# Tuning a minibinder against an eL8/eL30/eS12/Gadd45 domain protein

Target sequence: MSKILEKSLKDAHKENQLTMGTKQVLNSIKNSKLIVLSQSVNKEIIEKIESDAKKEKVPLVNFQGTSVALGRLCGLQFRISTISFTSITDANIKSILKDTEAEKKND

Starting binder sequence: SEAEKRALVEKVLREMPKPIDEDEAYEFLQKLYKEAKARGYSKEEIHRVIEIGVRAIEKYMAQQ

Predicted structure:
Amino acid sequence: MSKILEKSLKDAHKENQLTMGTKQVLNSIKNSKLIVLSQSVNKEIIEKIESDAKKEKVPLVNFQGTSVALGRLCGLQFRISTISFTSITDANIKSILKDTEAEKKND
Amino acid sequence: SEAEKRALVEKVLREMPKPIDEDEAYEFLQKLYKEAKARGYSKEEIHRVIEIGVRAIEKYMAQQ
Repeated sequence: MSKILEKSLKDAHKENQLTMGTKQVLNSIKNSKLIVLSQSVNKEIIEKIESDAKKEKVPLVNFQGTSVALGRLCGLQFRISTISFTSITDANIKSILKDTEAEKKND
Repeated sequence: SEAEKRALVEKVLREMPKPIDEDEAYEFLQKLYKEAKARGYSKEEIHRVIEIGVRAIEKYMAQQ
């Protein structure tokens, strides 16, 4: 689990700089700086988000956990399957992407 | 005041459909944010309103 991702999620939530929910994220990809997908998202929805994010050049993170785990990273006790940041630094985006790639390759 | 913040959360809870899923929870919190901002609440006061709203959602969803 990335400590940078957790801190970024909690900070952005506090500043009202997150969009939460798969439907909400789909409707706001153009305004997104980084999208985070949990493992709980339906395959058809994942493909739609990935396609639209590629078109808008928005980076995607495949969070290696359930929607319950993603909600907990935000400091919430309810499930969240998909999140986008409306504001986040490029440095933090780069660090999060690097950490997530490392997690995916480690078994 | 704290009582005013809790009353705002209760008002919005009564005005909206039950927050059953993540999308409805988000819409609820955004409405709280918008109403608190319209009332001229400071950033800290808005934070508190949102925190109260989150606890309400968590309590409600735990009963499901």

The target is a ribosomal protein eL8/eL30/eS12/Gadd45 domain-containing protein, and the binder is a 64-residue minibinder. The site joins two stretches of the target. His13 to Gln24 runs from one helix through a short strand into another helix, while Gly75 to Thr82 is mostly loop and carries the hydrophobic Leu76, Phe78 and Ile80. The binder meets this surface with its second and third helices.

Every structure and every effect on binding described here is computed by a predictive model rather than measured.

## Ile57Lys

The first mutant puts lysine in place of Ile57, which lies in the binder's third helix against target Phe78. The change is predicted to render the binder far less sticky, so the starting design stays. The mutant has no reliably modelled pose. A likely reason is that a charged side chain is costly to bury against a hydrophobic patch.

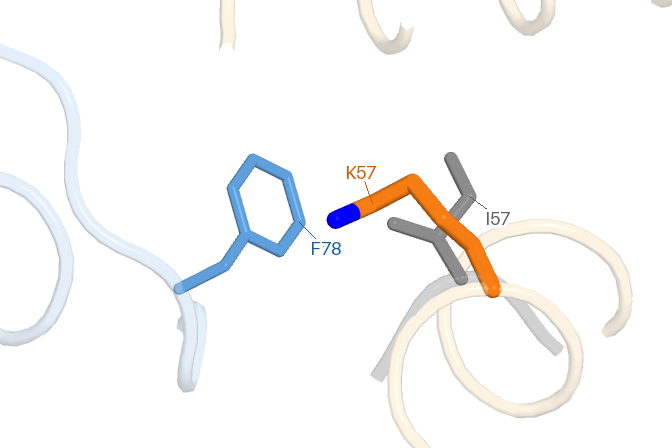
Ile57Lys laid onto the earlier design's pose near target Phe78, with the old side chain gray, the new one orange and the target blue. Here and below, any dashes link polar atoms that lie close in one sampled model; a bond that most other predictions lack is treated as absent in the text.

## Ala25Leu

Ala25, in the binder's second helix, also touches target Phe78 and here becomes leucine. In terms of predicted binding, the mutant is on par with the best design so far, and alanine stays. Leucine reaches target Ile80 as well as Phe78, but binder Asp23 loses its packing against target Gly21, as does binder Glu58 against target Phe78. Gains and losses may cancel.

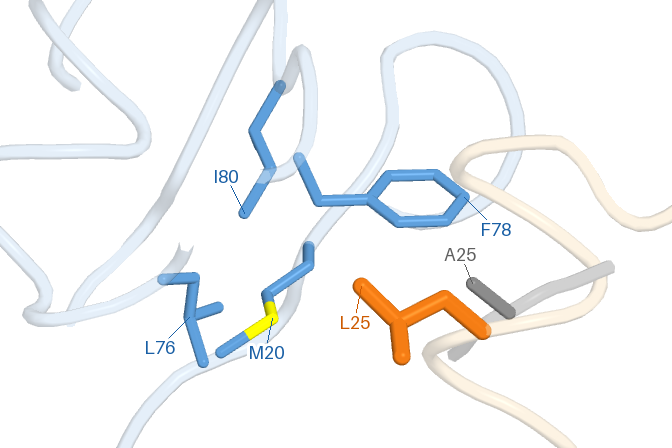
Ala25Leu with target Met20, Leu76, Phe78 and Ile80.

## Glu58Gly

Binder Glu58, in the third helix, hydrogen-bonds to the backbone of target Gln77 and rests against Gln77 and Phe78. With glycine in its place, the prediction is better binding, and the change is kept. Glycine only grazes those two residues, so the contacts do not explain the gain. Perhaps removing the side chain relieves crowding, since binder Val54 and Arg55 now reach target Gln77.

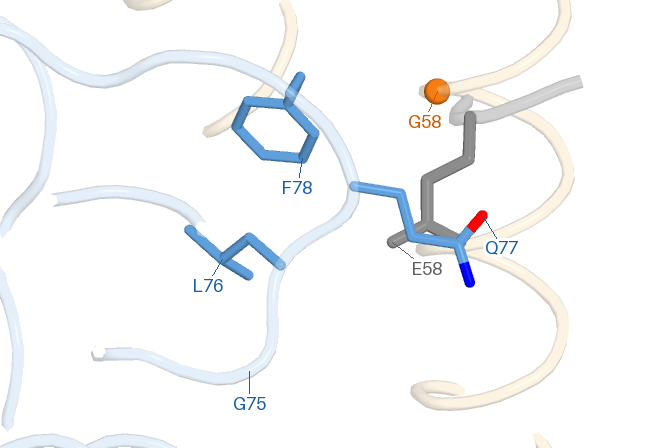
Glu58Gly with target Gly75, Leu76, Gln77 and Phe78.

## Tyr33Arg

Arginine replaces Tyr33, a second-helix binder residue that leans on target Asn16. This is predicted to enhance binding, making the mutant the best design so far. Arginine keeps the packing and adds hydrogen bonds to target Asn16 and the backbone of target His13. Its long reach and hydrogen-donating tip probably suit this polar edge of the site.

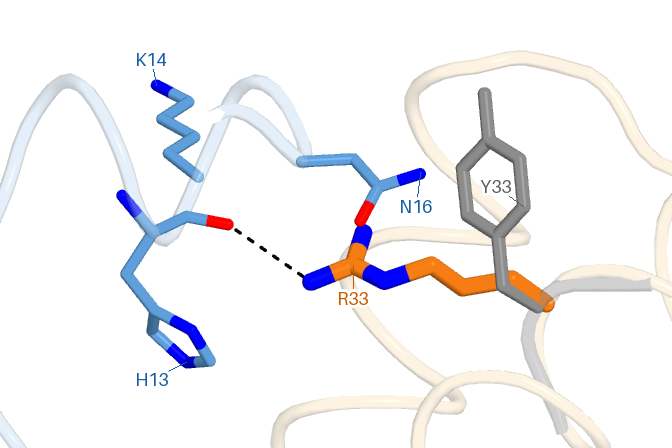
Tyr33Arg with target His13, Lys14 and Asn16.

## Tyr26Ile

Binder Tyr26, in the second helix, lies across target Thr19, Met20 and Gln24. Changing it to isoleucine is expected to make the binder much less sticky, so tyrosine stays. Isoleucine gives up target Thr19 and contacts Leu76, Phe78 and Ile80 instead, while binder Glu22 and Asp23 lose contacts around target Gly21 and Thr22. The new hydrophobic contacts apparently cannot repay those losses.

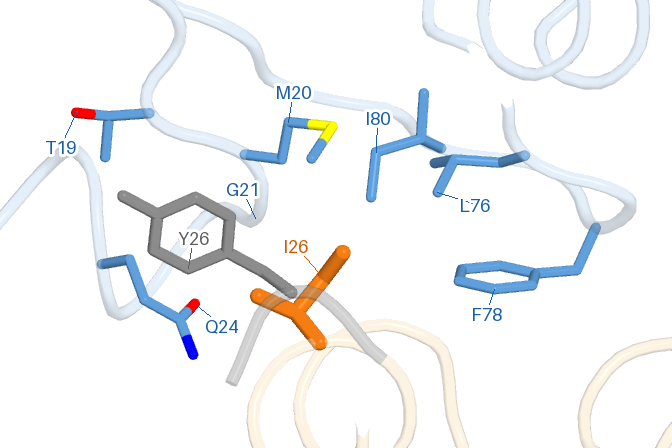
Tyr26Ile with target Thr19, Met20, Gln24, Leu76, Phe78 and Ile80.

## Gly58Thr

Binder Gly58, which just brushes target Gln77, becomes threonine. For predicted binding, this is far inferior to the best design so far, and glycine stays. Threonine presses against target Gln77, while binder Val54 loses its contact there. Since glutamate also ranks below glycine, a side chain here probably obstructs the approach of the target loop.

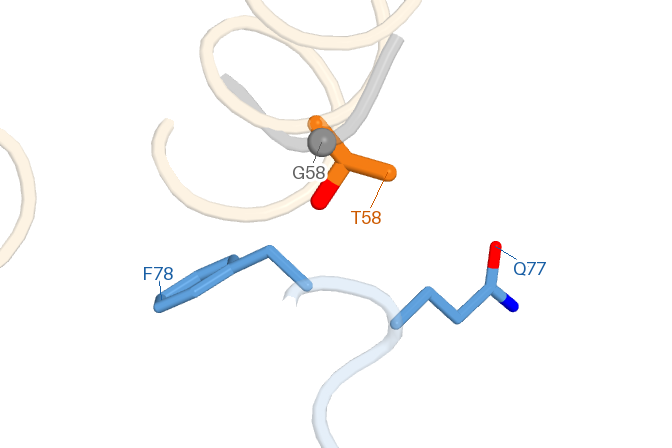
Gly58Thr with target Gln77 and Phe78.

## Ile57Val

Binder Ile57, resting on target Phe78, is shortened to valine. The predicted verdict is no real difference, and isoleucine is retained. Valine still meets the ring, suggesting that a slightly smaller hydrophobic group can serve where charged lysine cannot.

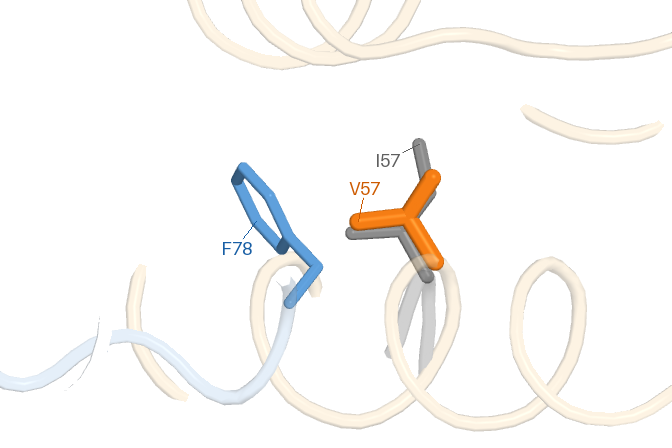
Ile57Val with target Phe78.

## Gln63Asn

Asparagine replaces Gln63, which sits at the end of the binder's third helix without lasting target contact. The change is predicted to do essentially nothing to binding and is not kept. Asparagine makes no lasting contact either, which probably accounts for the result.

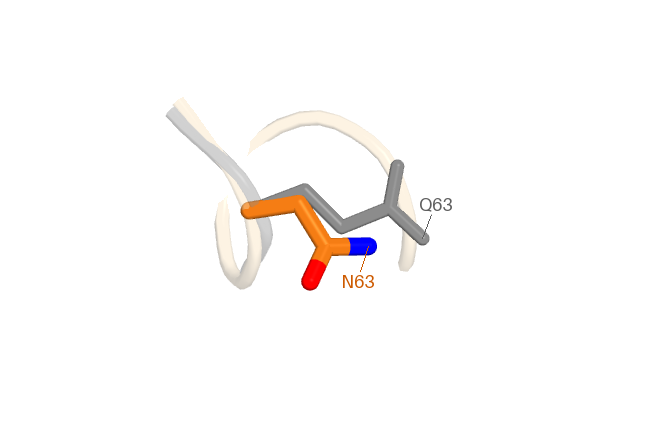
Gln63Asn, with no target residue close enough to draw.

## Glu22Leu and Ala25Val

This mutant puts leucine at binder position 22 and valine at 25, both in the second helix. Glu22 nestles against target Gly21, Ile80 and Ser81, hydrogen-bonding to the backbones of Thr22 and Ser81 and to the Ser81 side chain. Binder Ala25 touches target Phe78. Together the changes render the modelled binder far less sticky, and both are dropped.

No dependable pose emerges. Leucine cannot make glutamate's hydrogen bonds, a plausible cause, but valine is less suited to a helix than alanine and may contribute.

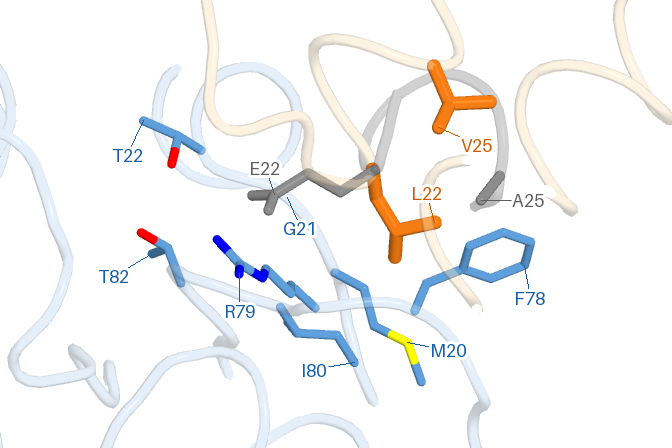
Glu22Leu and Ala25Val with target Gly21, Thr22, Phe78, Ile80 and their neighbours.

## Val54Leu

Binder Val54, in the third helix, fits against target Leu76 and Gln77 and here becomes leucine. In computed binding, the mutant falls far below the best design so far, so valine stays. Leucine keeps target Leu76 but trades Gln77 for His13 and Phe78. The longer side chain may spoil the close fit between helix and loop.

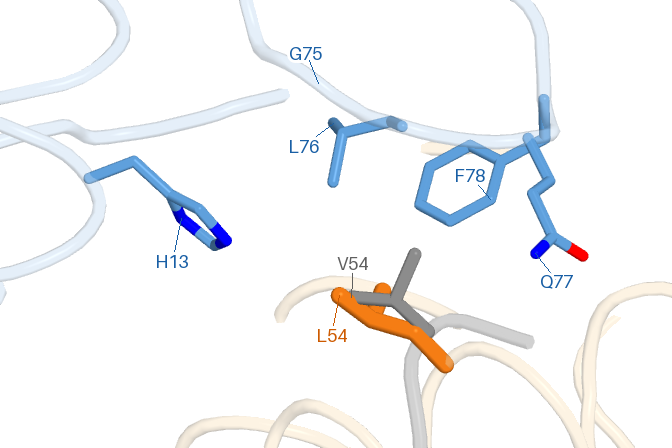
Val54Leu with target His13, Gly75, Leu76, Gln77 and Phe78.

## Arg33Asn

Asparagine replaces binder Arg33, which hydrogen-bonds to target Asn16 and the His13 backbone. The prediction is far worse binding, and arginine stays. Asparagine makes neither bond and scarcely reaches target Asn16. Although polar, it seems too short to span the gap.

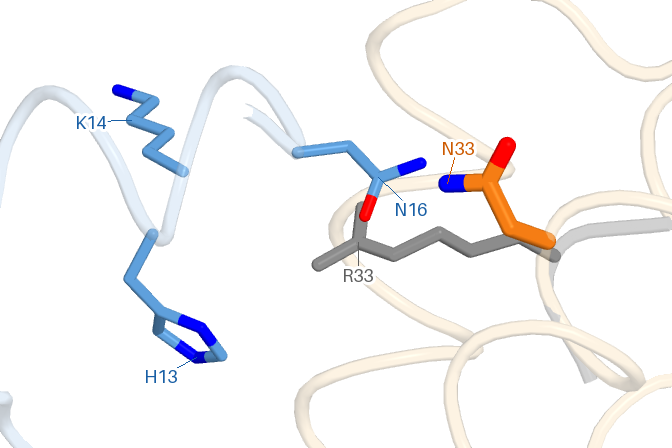
Arg33Asn with target His13, Lys14 and Asn16.

## Ser1Gly and Arg55Glu

Binder Ser1, in the terminal loop with no lasting target contact, becomes glycine, while Arg55, lying against target Gln77 from the third helix, becomes glutamate. The pair is predicted to enhance binding, and both changes are carried forward. Gly1 remains free of the target and Glu55 still touches target Gln77, so the contacts offer no explanation. Added negative charge may suit the lysine-rich target, but neither change is tested alone.

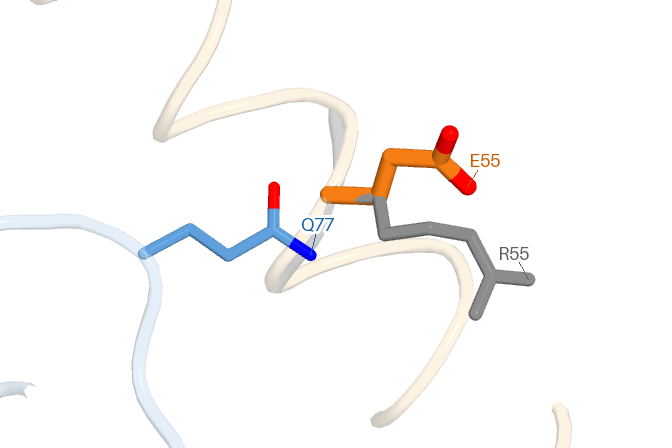
Arg55Glu with target Gln77.

## Tyr26Met

In the best design so far, binder Tyr26 covers target Thr19, Met20 and Gln24 and also hydrogen-bonds to the Leu18 backbone. Methionine in its place is predicted to leave the binder far less sticky and is rejected.

Like isoleucine, methionine contacts target Leu76, Phe78 and Ile80, and binder Glu22 and Asp23 again lose contacts around target Gly21 and Thr22. Binder Asp23 gains a hydrogen bond to the target Thr22 backbone, and binder Glu27 a salt bridge to target Lys23, without making up the difference. Tyrosine's broad ring may be what seats the helix along the target strand.

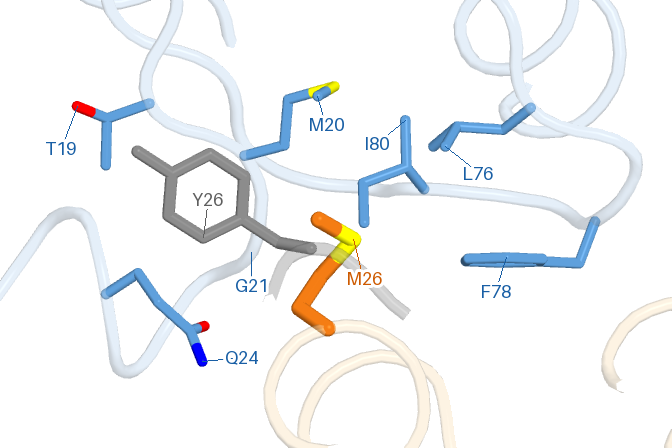
Tyr26Met with target Thr19, Met20, Gln24, Leu76, Phe78 and Ile80.

## His47Asp

Binder His47, in the third helix, rests against target Lys14 and here becomes aspartate. In terms of expected binding, the mutant is level with the best design so far, and histidine stays. Aspartate forms a salt bridge with the same lysine. The attraction may be offset by the cost of stripping water from both charges.

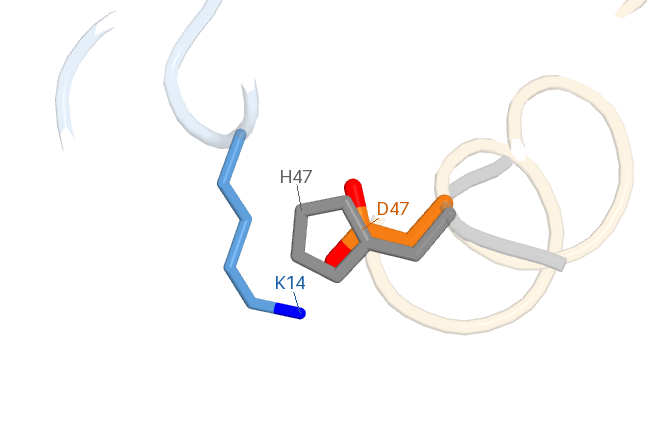
His47Asp with target Lys14.

## Glu24Ile and Glu51Asp

Binder Glu24, in the second helix, becomes isoleucine, and Glu51, in the third, becomes aspartate. Neither glutamate has a persistent target contact. The computed verdict is better binding, and both changes are kept. The new residues also stay clear of the target, but binder Asp23 gains hydrogen bonds to the target Thr22 backbone and, through its own backbone, to target Gln24. The effect is probably indirect and cannot be assigned to either change.

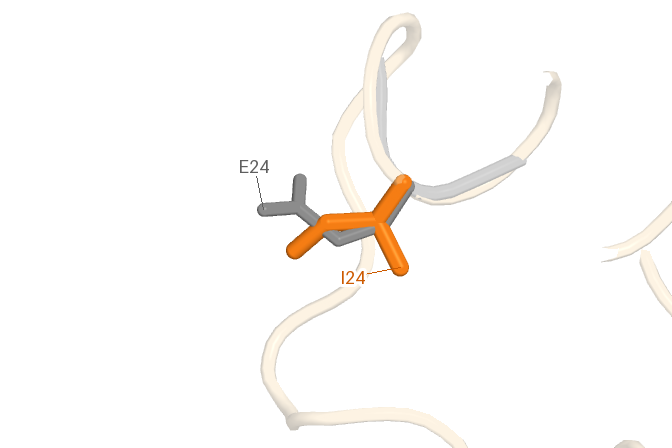
Glu24Ile, with no target residue close enough to draw.

## Arg33Asn in a new background

Binder Arg33, still bonded to target Asn16 and the His13 backbone, again becomes asparagine. This is predicted to reduce binding, plainly though less severely than before, and arginine stays. Once more asparagine only skims target Asn16, supporting the idea that reach matters here.

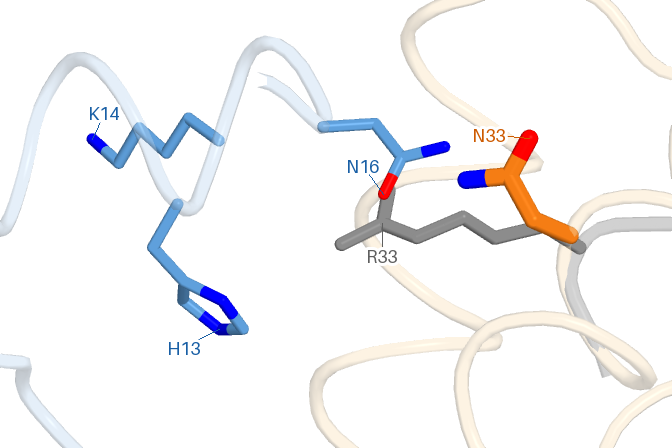
Arg33Asn with target His13, Lys14 and Asn16.

## Glu22Pro and Ile57Thr

Proline replaces binder Glu22, which hydrogen-bonds to target Thr22 and Ser81, and threonine replaces binder Ile57, which sits on target Phe78. The pair is expected to render the binder much less sticky, and neither change is kept.

Proline touches only target Arg79, threonine hardly meets target Phe78, and binder Asp23 loses contacts with target Gly21, Thr22 and Lys23. Binder Leu29 gains packing against target Phe78, and binder Arg33 another hydrogen bond to target His13. The lost polar network and the weaker hydrophobic contact at 57 could both contribute to the decline.

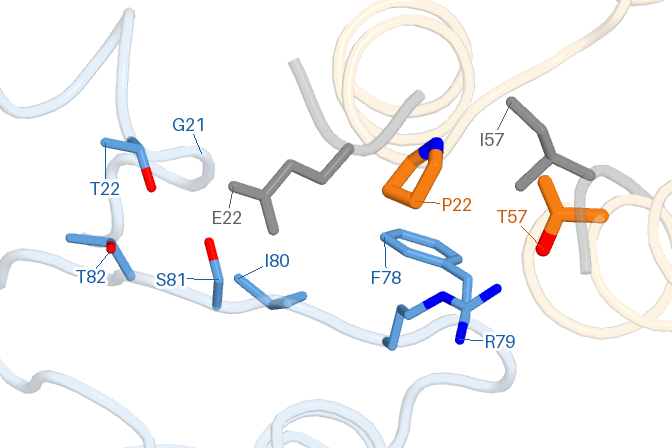
Glu22Pro and Ile57Thr with target Gly21, Thr22 and Phe78 through Thr82.

## Glu22Leu and Glu55Thr

Binder Glu22, bonded to target Thr22 and Ser81, becomes leucine, while binder Glu55, against target Gln77, becomes threonine. For predicted binding, this mutant is far inferior to the best design so far and is set aside. It cannot be placed on the target with confidence. Both mutants containing Glu22Leu behave this way, which points to the loss of glutamate without isolating it.

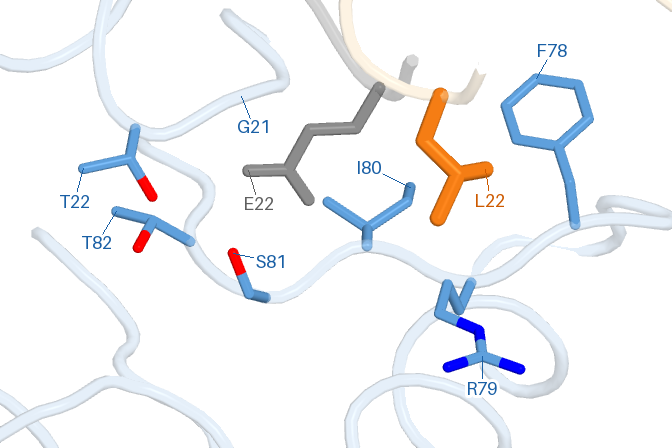
Glu22Leu with target Gly21, Thr22 and Phe78 through Thr82.

## Arg33Leu

Leucine replaces binder Arg33, the partner of target His13 and Asn16. The prediction is worse binding, so arginine stays. Leucine lies against target Asn16 but makes neither hydrogen bond. Elsewhere, binder Leu29 gains contact with target Phe78, and the backbone of binder Asp23 loses its bond to target Gln24. As with tyrosine, packing alone seems to do only part of arginine's job.

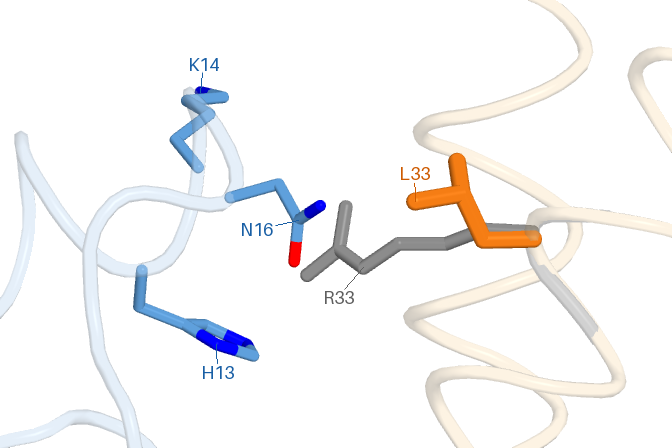
Arg33Leu with target His13, Lys14 and Asn16.

## The best design overall

The best design is the Glu24Ile and Glu51Asp mutant, which also carries Ser1Gly, Tyr33Arg, Arg55Glu and Glu58Gly. It is predicted to bind far better than the starting design, and its interface is modelled with confidence.

Final binder sequence: GEAEKRALVEKVLREMPKPIDEDIAYEFLQKLRKEAKARGYSKEEIHRVIDIGVEAIGKYMAQQ

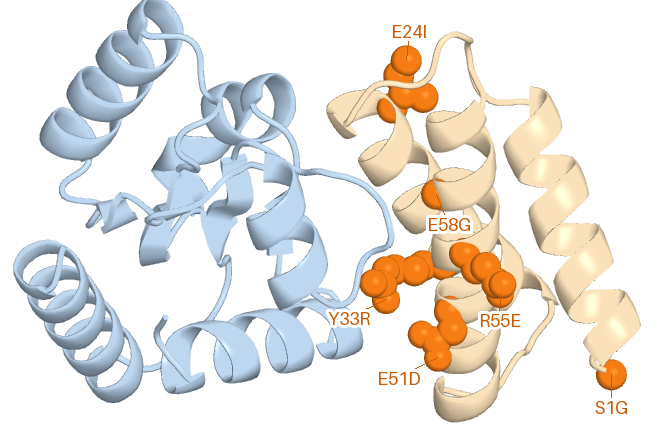
The final complex, with the target pale blue, the binder pale orange and the side chains that differ from the start as orange spheres.

## What this target wants from a binder

On the binder's second helix, the predictions favor Glu22 and Asp23 hydrogen-bonding around target Thr22 to Gln24 and Ser81, although Glu22 is changed only in pairs and Asp23 never. They favor tyrosine at binder position 26, along the target strand, and arginine at 33, long enough to bond with target His13 and Asn16.

On the third helix, they favor a close fit to the target loop: compact valine at 54, hydrophobic isoleucine or valine at 57 against target Phe78, and glycine at 58. Binder Gly1 with Glu55, and Ile24 with Asp51, are favored as pairs, for uncertain reasons. Leucine at 25, aspartate at 47 and asparagine at 63 make little difference.

The predictions argue against giving up the binder's glutamate at 22, replacing the ring at 26 with an aliphatic chain, putting a short or nonpolar residue at 33, adding bulk at 54 or 58, and placing lysine at 57.